User: What chemical problem does a binder face on this target, a DNA-binding HxlR family transcriptional regulator from Actinoplanes campanulatus?

Model: The protein mixes greasy side chains with charged and polar ones. A binder has to fit the former closely while compensating any of the latter that it strips of water. All structures and changes in binding discussed here are predictions, not measurements.

User: The target sequence is: MATDILRRVGEKWSVLLLAVLQHGPRSFNQLDRTVEGLSRRILTRTLRALEGDGLISRRPAGDRMEYALTDLGRSLLPLIVAIGEWAFEHAPQIEAARQRGGVR

The starting binder, a nanobody, is: QVQLQESGGGLVQPGGSLRLSCAASGTISDSNILGWYRQAPGKERELVASILFRGLTLYAESVEGRFTISRDNVKNTLYLQMNSLKPEDTAMYYCRDFITGSWGQGTQVTVSS

Predicted structure:
């Protein structure tokens, strides 16, 4: 359970889709056009995984279905951002450590 | 509306480097989701790199460790630093704003001996 959520945070397509949905609900076709170059198979698999984790929901919007962040998904995004900010802030230190390890 | 214009492409030998720039006419902020795509002849356009938030960047597996995406909000510019270039990196490169759907016009990168 917790390990699967942590794995999700490390998956680039999952994070991208969550970030896009932060800006509002979107249909499958809107997401497909928004992330052009992502295969529809990968998009479908990723959306199913996010829905299965309760991070997004699929709901009616007129005559079509759309995806939206749940309260749970919306609560996760700031943590993902914080991890990114930590990595950005500490990138020089991490790179320096990698260089020392490689010299050995 | 955000208008995007790429530059910095060119012909380079394998192992070389190029830095692509994407100038935006509007303000680029941390809330904008920006990225670089590429399209080789006869292939579909593919995502190369994206920058989602301050400090959060994503890369295609084929370019990870060689390419670096960054942005300068003061200059209103998105960058792609491309190192250790391979013939497989030959493509037209486009920048994109994921929220508006806007594309740039593209800049050609050709890697050949």

Model: Numbering runs sequentially along each chain, with no antibody scheme. Every edit is in the binder, mainly concerning its CDRs, the variable loops, and is judged against the best design so far. The starting nanobody has no reliably modelled position on the target.

User: Does p.Ile99Tyr, in CDR3, favour binding or disfavour it?

Model: It is predicted to disfavour it. A branched hydrocarbon becomes a larger aromatic ring with a hydroxyl, but neither version docks convincingly, so contacts cannot explain the drop. Ile99 stays.

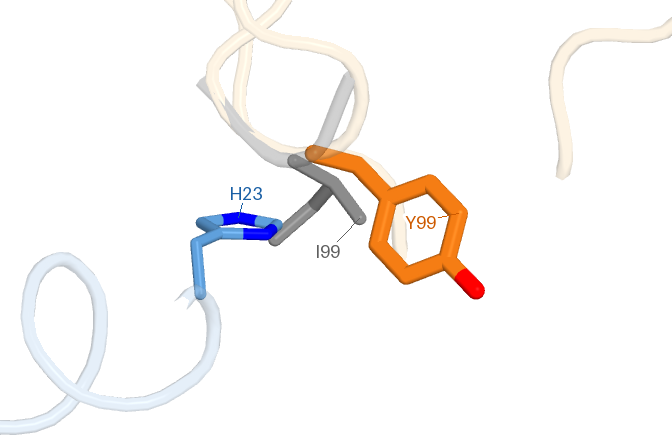
Close-up of p.Ile99Tyr near target His23, the old binder laid onto the new pose, with the old side chain gray, the new one orange and target residues blue. These views use one predicted model apiece and draw its polar contacts as dashes; some don't hold up in repeat predictions, and the text doesn't count them.

User: Claim: the p.Ile33Tyr variant, altered in CDR1, and the best design so far bind about equally. True or false?

Model: False; the variant is expected to bind worse. The placement is uncertain with either residue, so no particular clash can be blamed on the ring. The edit is dropped.

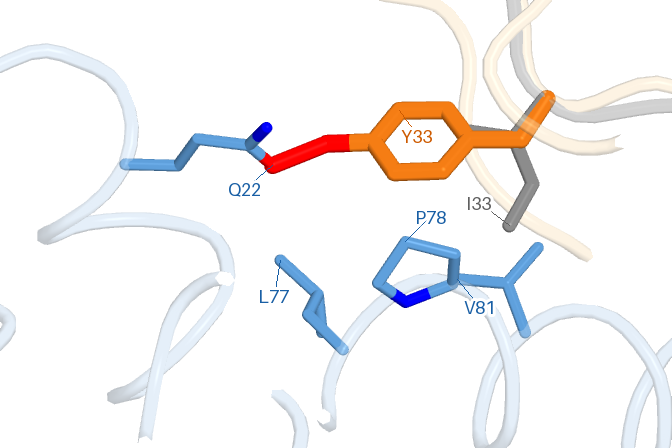
Close-up of p.Ile33Tyr with target Gln22, Leu77, Pro78 and Val81, the old binder laid onto the new pose.

User: Is this binder improved by p.Gly55Gln, in CDR2?

Model: It appears not; predicted binding worsens. Glycine allows backbone turns that other residues resist, which might matter here, but there is no trustworthy complex to check that against. Gly55 remains.

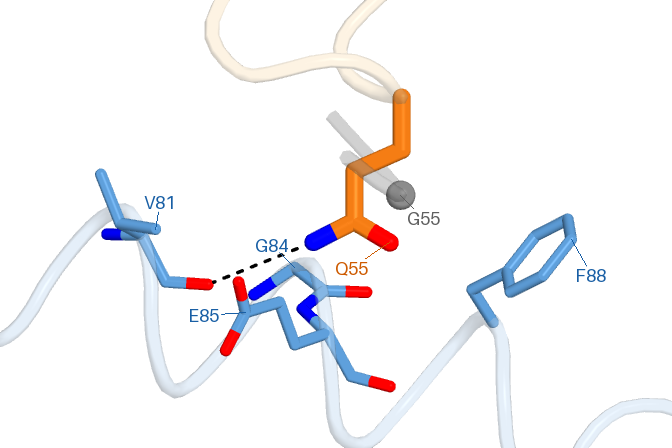
Close-up of p.Gly55Gln with target Val81, Gly84, Glu85 and Phe88.

User: Back in CDR1, does p.Ile33Ala favour binding or disfavour it?

Model: It disfavours it in the model, again without a settled pose. Both a larger and a smaller residue fare worse, hinting that isoleucine's size suits this position, and it is retained.

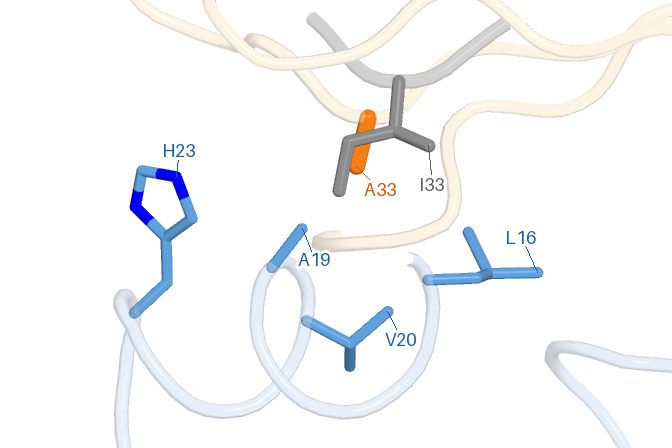
Close-up of p.Ile33Ala with target Leu16, Ala19, Val20 and His23.

User: Claim: p.Leu52Pro, in CDR2, leaves binding about the same. True or false?

Model: False; the variant is predicted to bind far better. The nanobody now docks convincingly, with Pro52 resting against Val15 and Leu16 on a target helix. Proline restricts the backbone and offers a compact nonpolar ring, so it may hold CDR2 in a shape that fits this greasy surface. This becomes the best design so far.

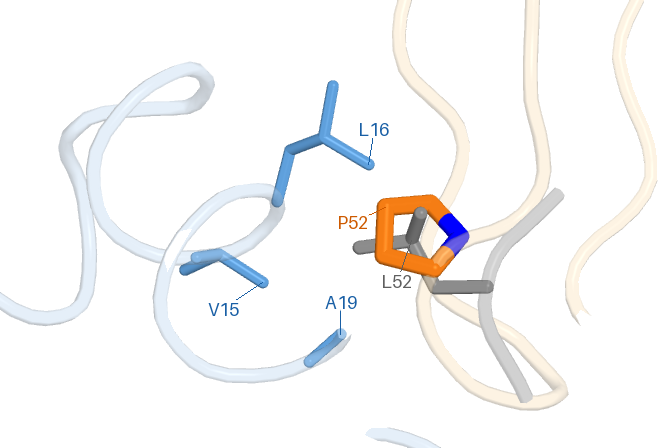
Close-up of p.Leu52Pro with target Val15, Leu16 and Ala19.

User: Is that design improved by p.Ile99Val?

Model: It appears not; predicted binding hardly changes. Both side chains lie against the target's His23, so isoleucine's extra carbon seems to add little. Ile99 is left in place.

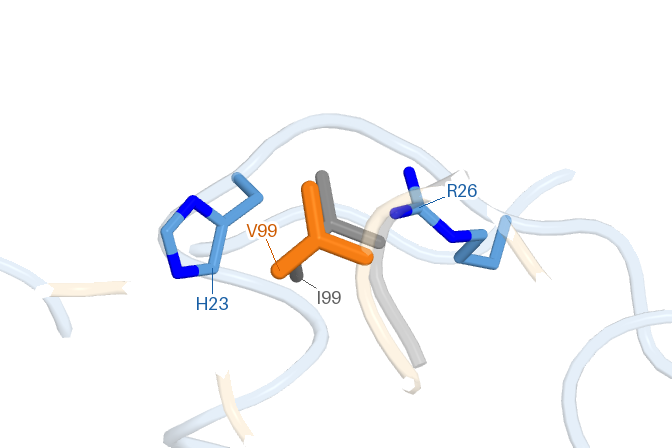
Close-up of p.Ile99Val with target His23 and Arg26.

User: Does p.Arg54Thr, in CDR2, favour binding or disfavour it?

Model: It strongly disfavours it, by prediction. Arg54 forms a salt bridge with the target's Glu85 and leans on its Phe88. With short, neutral threonine there is no longer a dependable pose, plausibly because both reach and charge are gone. Arg54 stays.

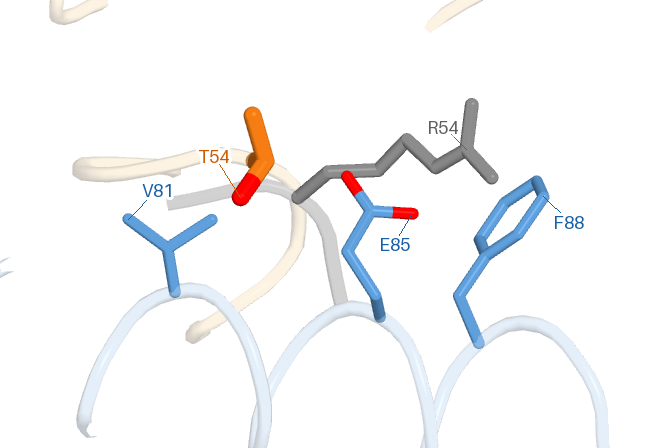
Close-up of p.Arg54Thr with target Val81, Glu85 and Phe88, the variant laid onto the earlier design's pose.

User: Claim: the p.Arg54Tyr variant and the best design so far bind about equally. True or false?

Model: False; computed binding is far worse, and the docking again becomes uncertain. Tyrosine could in principle lie against the target's Phe88, but it cannot form a salt bridge with Glu85. Bulk alone seems no substitute for arginine's positive charge, so this edit is dropped too.

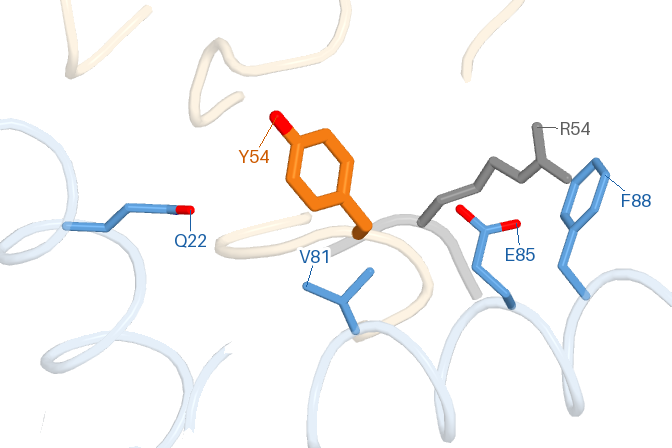
Close-up of p.Arg54Tyr with target Gln22, Val81, Glu85 and Phe88, the variant laid onto the earlier design's pose.

User: Is the binder improved by p.Phe98Gly, in CDR3?

Model: It appears not; predicted binding falls sharply. Phe98 covers the target's Leu16, Val20 and Thr34, whereas the glycine variant finds no reliable placement. Removing the side chain probably uncovers that patch and may also loosen the loop. The edit is discarded.

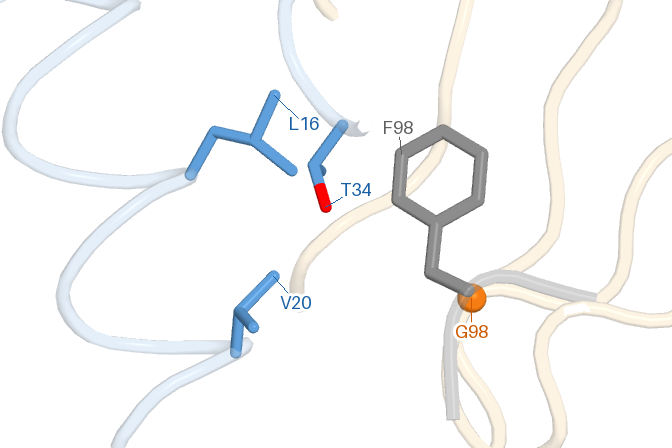
Close-up of p.Phe98Gly with target Leu16, Val20 and Thr34, the variant laid onto the earlier design's pose.

User: Does p.Leu56Ala, in CDR2, favour binding or disfavour it?

Model: The model says it disfavours it. Leu56 sits against the target's Gly84, where the absence of a side chain leaves the helix backbone open to approach. Alanine only grazes that spot and is presumably too short to fill it, so it is not kept.

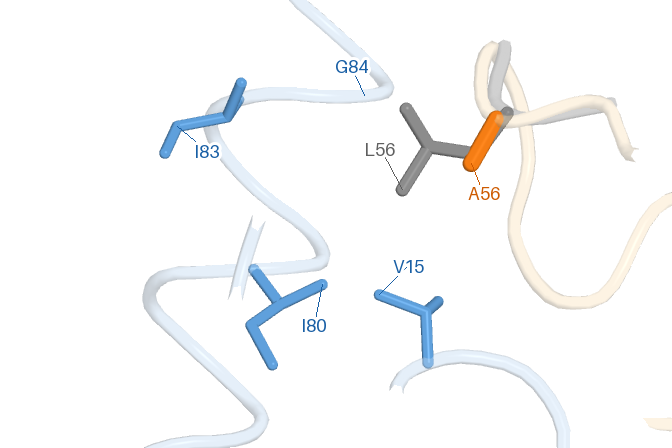
Close-up of p.Leu56Ala with target Val15, Ile80, Ile83 and Gly84.

User: Claim: p.Leu56Ile makes little difference to binding. True or false?

Model: False; the variant is predicted to bind better. Ile56 keeps the contact with the target's Gly84 and also reaches its Ile80, though that contact does not persist in later models. Isoleucine has leucine's size but branches nearer the backbone, which may give a closer fit. The best design so far now carries p.Leu52Pro + p.Leu56Ile.

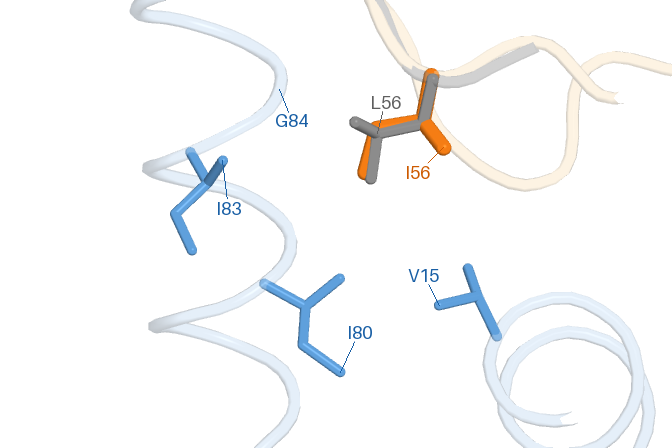
Close-up of p.Leu56Ile with target Val15, Ile80, Ile83 and Gly84.

User: Is that design improved by p.Gly101Glu, in CDR3?

Model: It appears not; computed binding is about the same. Gly101 has no lasting contact, while Glu101 gains a hydrogen bond to the target's Gln30 and a salt bridge with its Arg33. However, the binder's Arg96 now lies close to that same Arg33. Repulsion between them, along with the cost of shedding water, may cancel the gain. Gly101 stays.

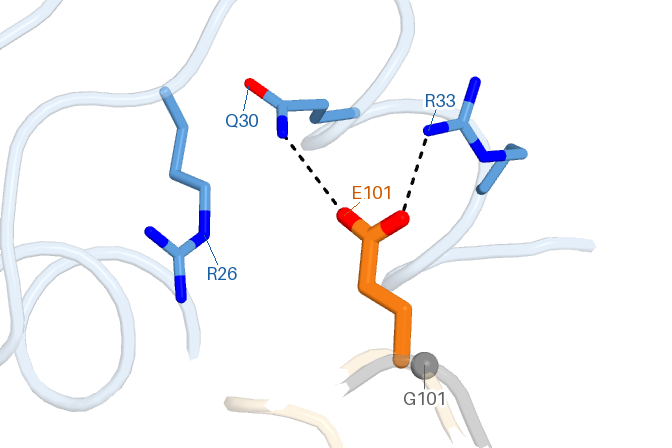
Close-up of p.Gly101Glu with target Arg26, Gln30 and Arg33.

User: Does p.Phe98Leu favour binding or disfavour it?

Model: It is predicted to favour it. In the current design Phe98 touches the target's Leu16 and Thr34, and Leu98 does likewise. Next door, the backbone of the binder's Ile99 gains a hydrogen bond to the target's Arg26. Unlike glycine, leucine still covers the patch, and its smaller size may let CDR3 settle better than the ring does. The edit is carried forward.

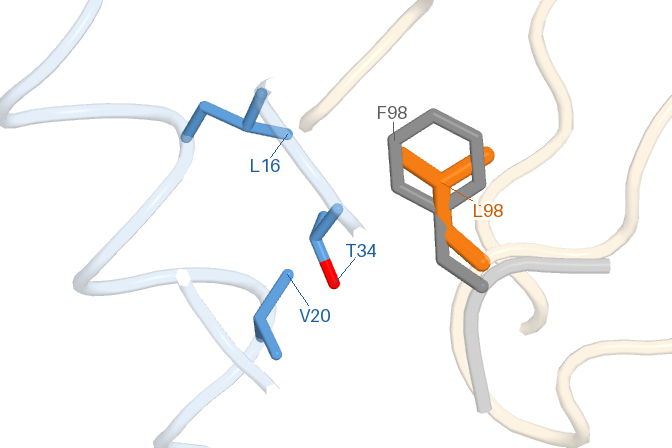
Close-up of p.Phe98Leu with target Leu16, Val20 and Thr34.

User: Claim: the p.Ile56Arg variant and the best design so far bind about equally. True or false?

Model: False; the variant is expected to bind far worse. Ile56 lies against the target's Gly84, but with arginine the complex has no convincing arrangement. A long, charged side chain probably fits poorly where a medium hydrocarbon does well. Ile56 remains.

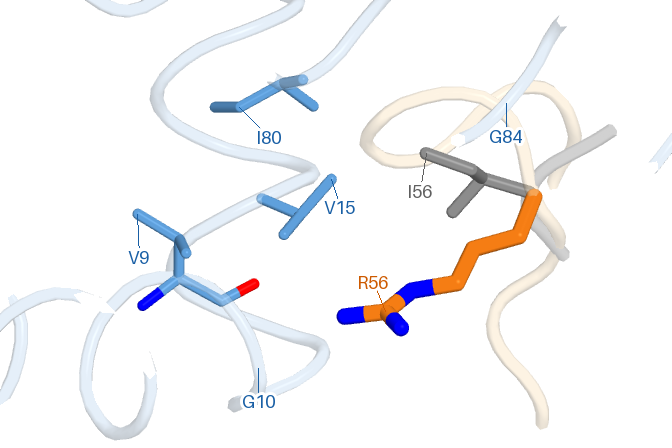
Close-up of p.Ile56Arg with target Val9, Gly10, Val15, Ile80 and Gly84, the variant laid onto the earlier design's pose.

User: Is the binder improved by p.Phe53Gln, in CDR2?

Model: It appears not; modelled binding is much worse. Phe53 nestles among the target's Val15, Ala19, Ile80 and Val81, while Gln53 holds no consistent contact. The loss spreads along the binder's loop: Pro52 leaves the target's Val15 and Leu16, and Arg54 leaves its Phe88. The ring seems to anchor CDR2 in a hydrophobic site that a polar amide cannot satisfy, and it is retained.

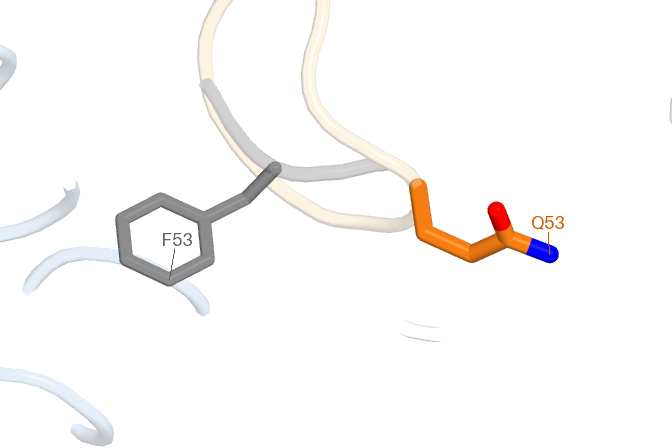
Close-up of p.Phe53Gln, the old binder laid onto the new pose, with no target residues drawn.

User: Does p.Ser31Arg, in CDR1, favour binding or disfavour it?

Model: Neither, the prediction suggests. Ser31 hydrogen-bonds to the target's His23 through the backbone. Arg31 keeps that bond and also rests against the histidine, without evident benefit. Serine stays.

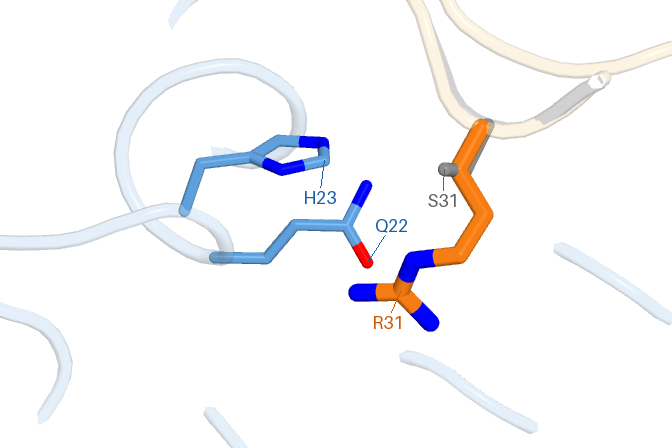
Close-up of p.Ser31Arg with target Gln22 and His23.

User: Claim: p.Ser31Thr leaves binding about the same. True or false?

Model: True, as computed. The backbone hydrogen bond to the target's His23 survives again, which may be why the choice of side chain matters so little. The edit is not adopted.

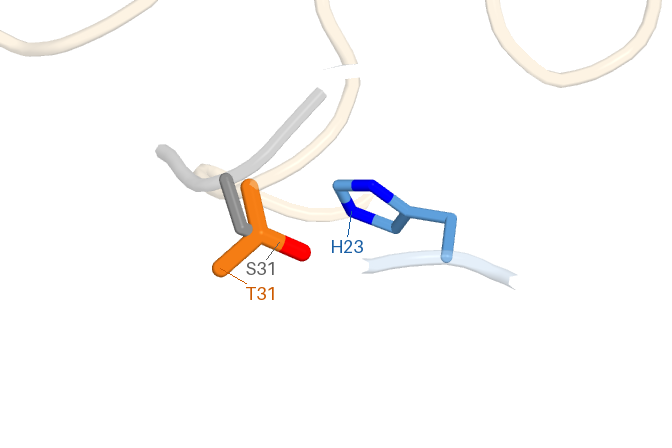
Close-up of p.Ser31Thr with target His23.

User: Is the binder improved by p.Phe53Met?

Model: It appears not; predicted binding worsens, though less than with glutamine. Met53 touches the same target residues, Val15, Ala19, Ile80 and Val81, and the binder's Ile56 even gains a contact with Val15. The contacts alone therefore do not explain the drop. A flat, rigid ring may fill the site better than a flexible chain. Phe53 stays.

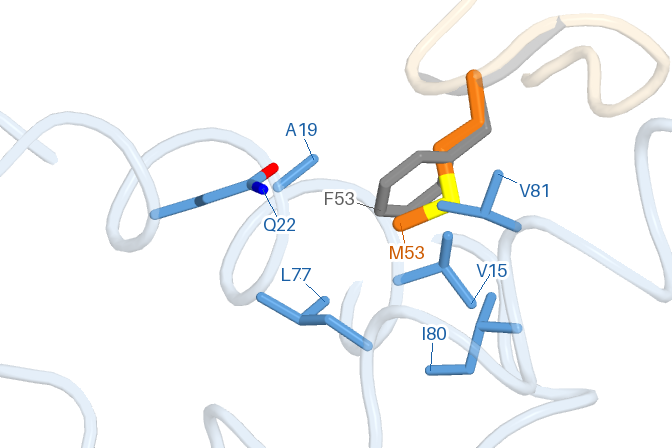
Close-up of p.Phe53Met with target Val15, Ala19, Gln22, Leu77, Ile80 and Val81.

User: Which design comes out best overall?

Model: The one carrying p.Leu52Pro + p.Leu56Ile + p.Phe98Leu. It is predicted to bind far better than the start, and its interface is modelled with confidence.

Its sequence is: QVQLQESGGGLVQPGGSLRLSCAASGTISDSNILGWYRQAPGKERELVASIPFRGITLYAESVEGRFTISRDNVKNTLYLQMNSLKPEDTAMYYCRDLITGSWGQGTQVTVSS

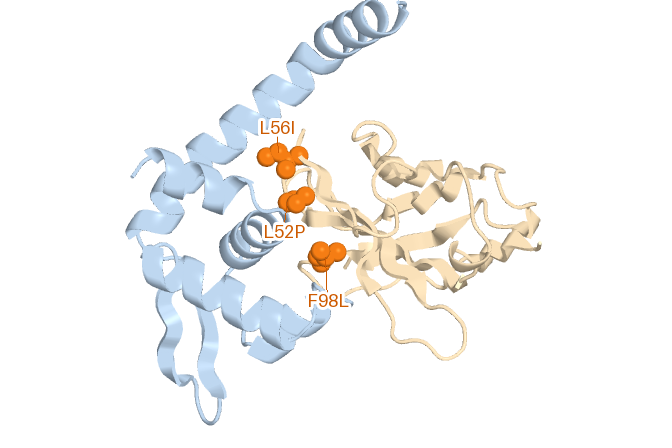
The whole final complex, with the target pale blue, the binder pale orange and the side chains that differ from the start as orange spheres.

User: What does this target want from a binder?

Model: The predictions favour nonpolar coverage of its helices, led by CDR2. That means proline at binder position 52 against the target's Val15 and Leu16, an aromatic ring at 53 among Val15, Ala19, Ile80 and Val81, and isoleucine at 56 over Gly84. Arginine at 54 supplies the positive partner for the target's Glu85. In CDR3, leucine is preferred at 98, covering the target's Leu16 and Thr34, while in CDR1 Ile33 meets its Ala19 and Val20.

Other modelled contacts go untested by these steps. The binder's framework residues Tyr37, Arg45 and Leu47 gather around the target's Glu36, with Arg45 forming a salt bridge, and the binder's Leu58 lies against the target's Lys12, Trp13 and Leu16.

Binder positions 31 and 101 tolerate the edits tried, and valine serves at 99, but extra contacts at 31 and 101 bring no predicted gain. The predictions argue against a polar or flexible replacement at 53, a neutral residue at 54, a tiny or charged one at 56, and removing the side chain at 98.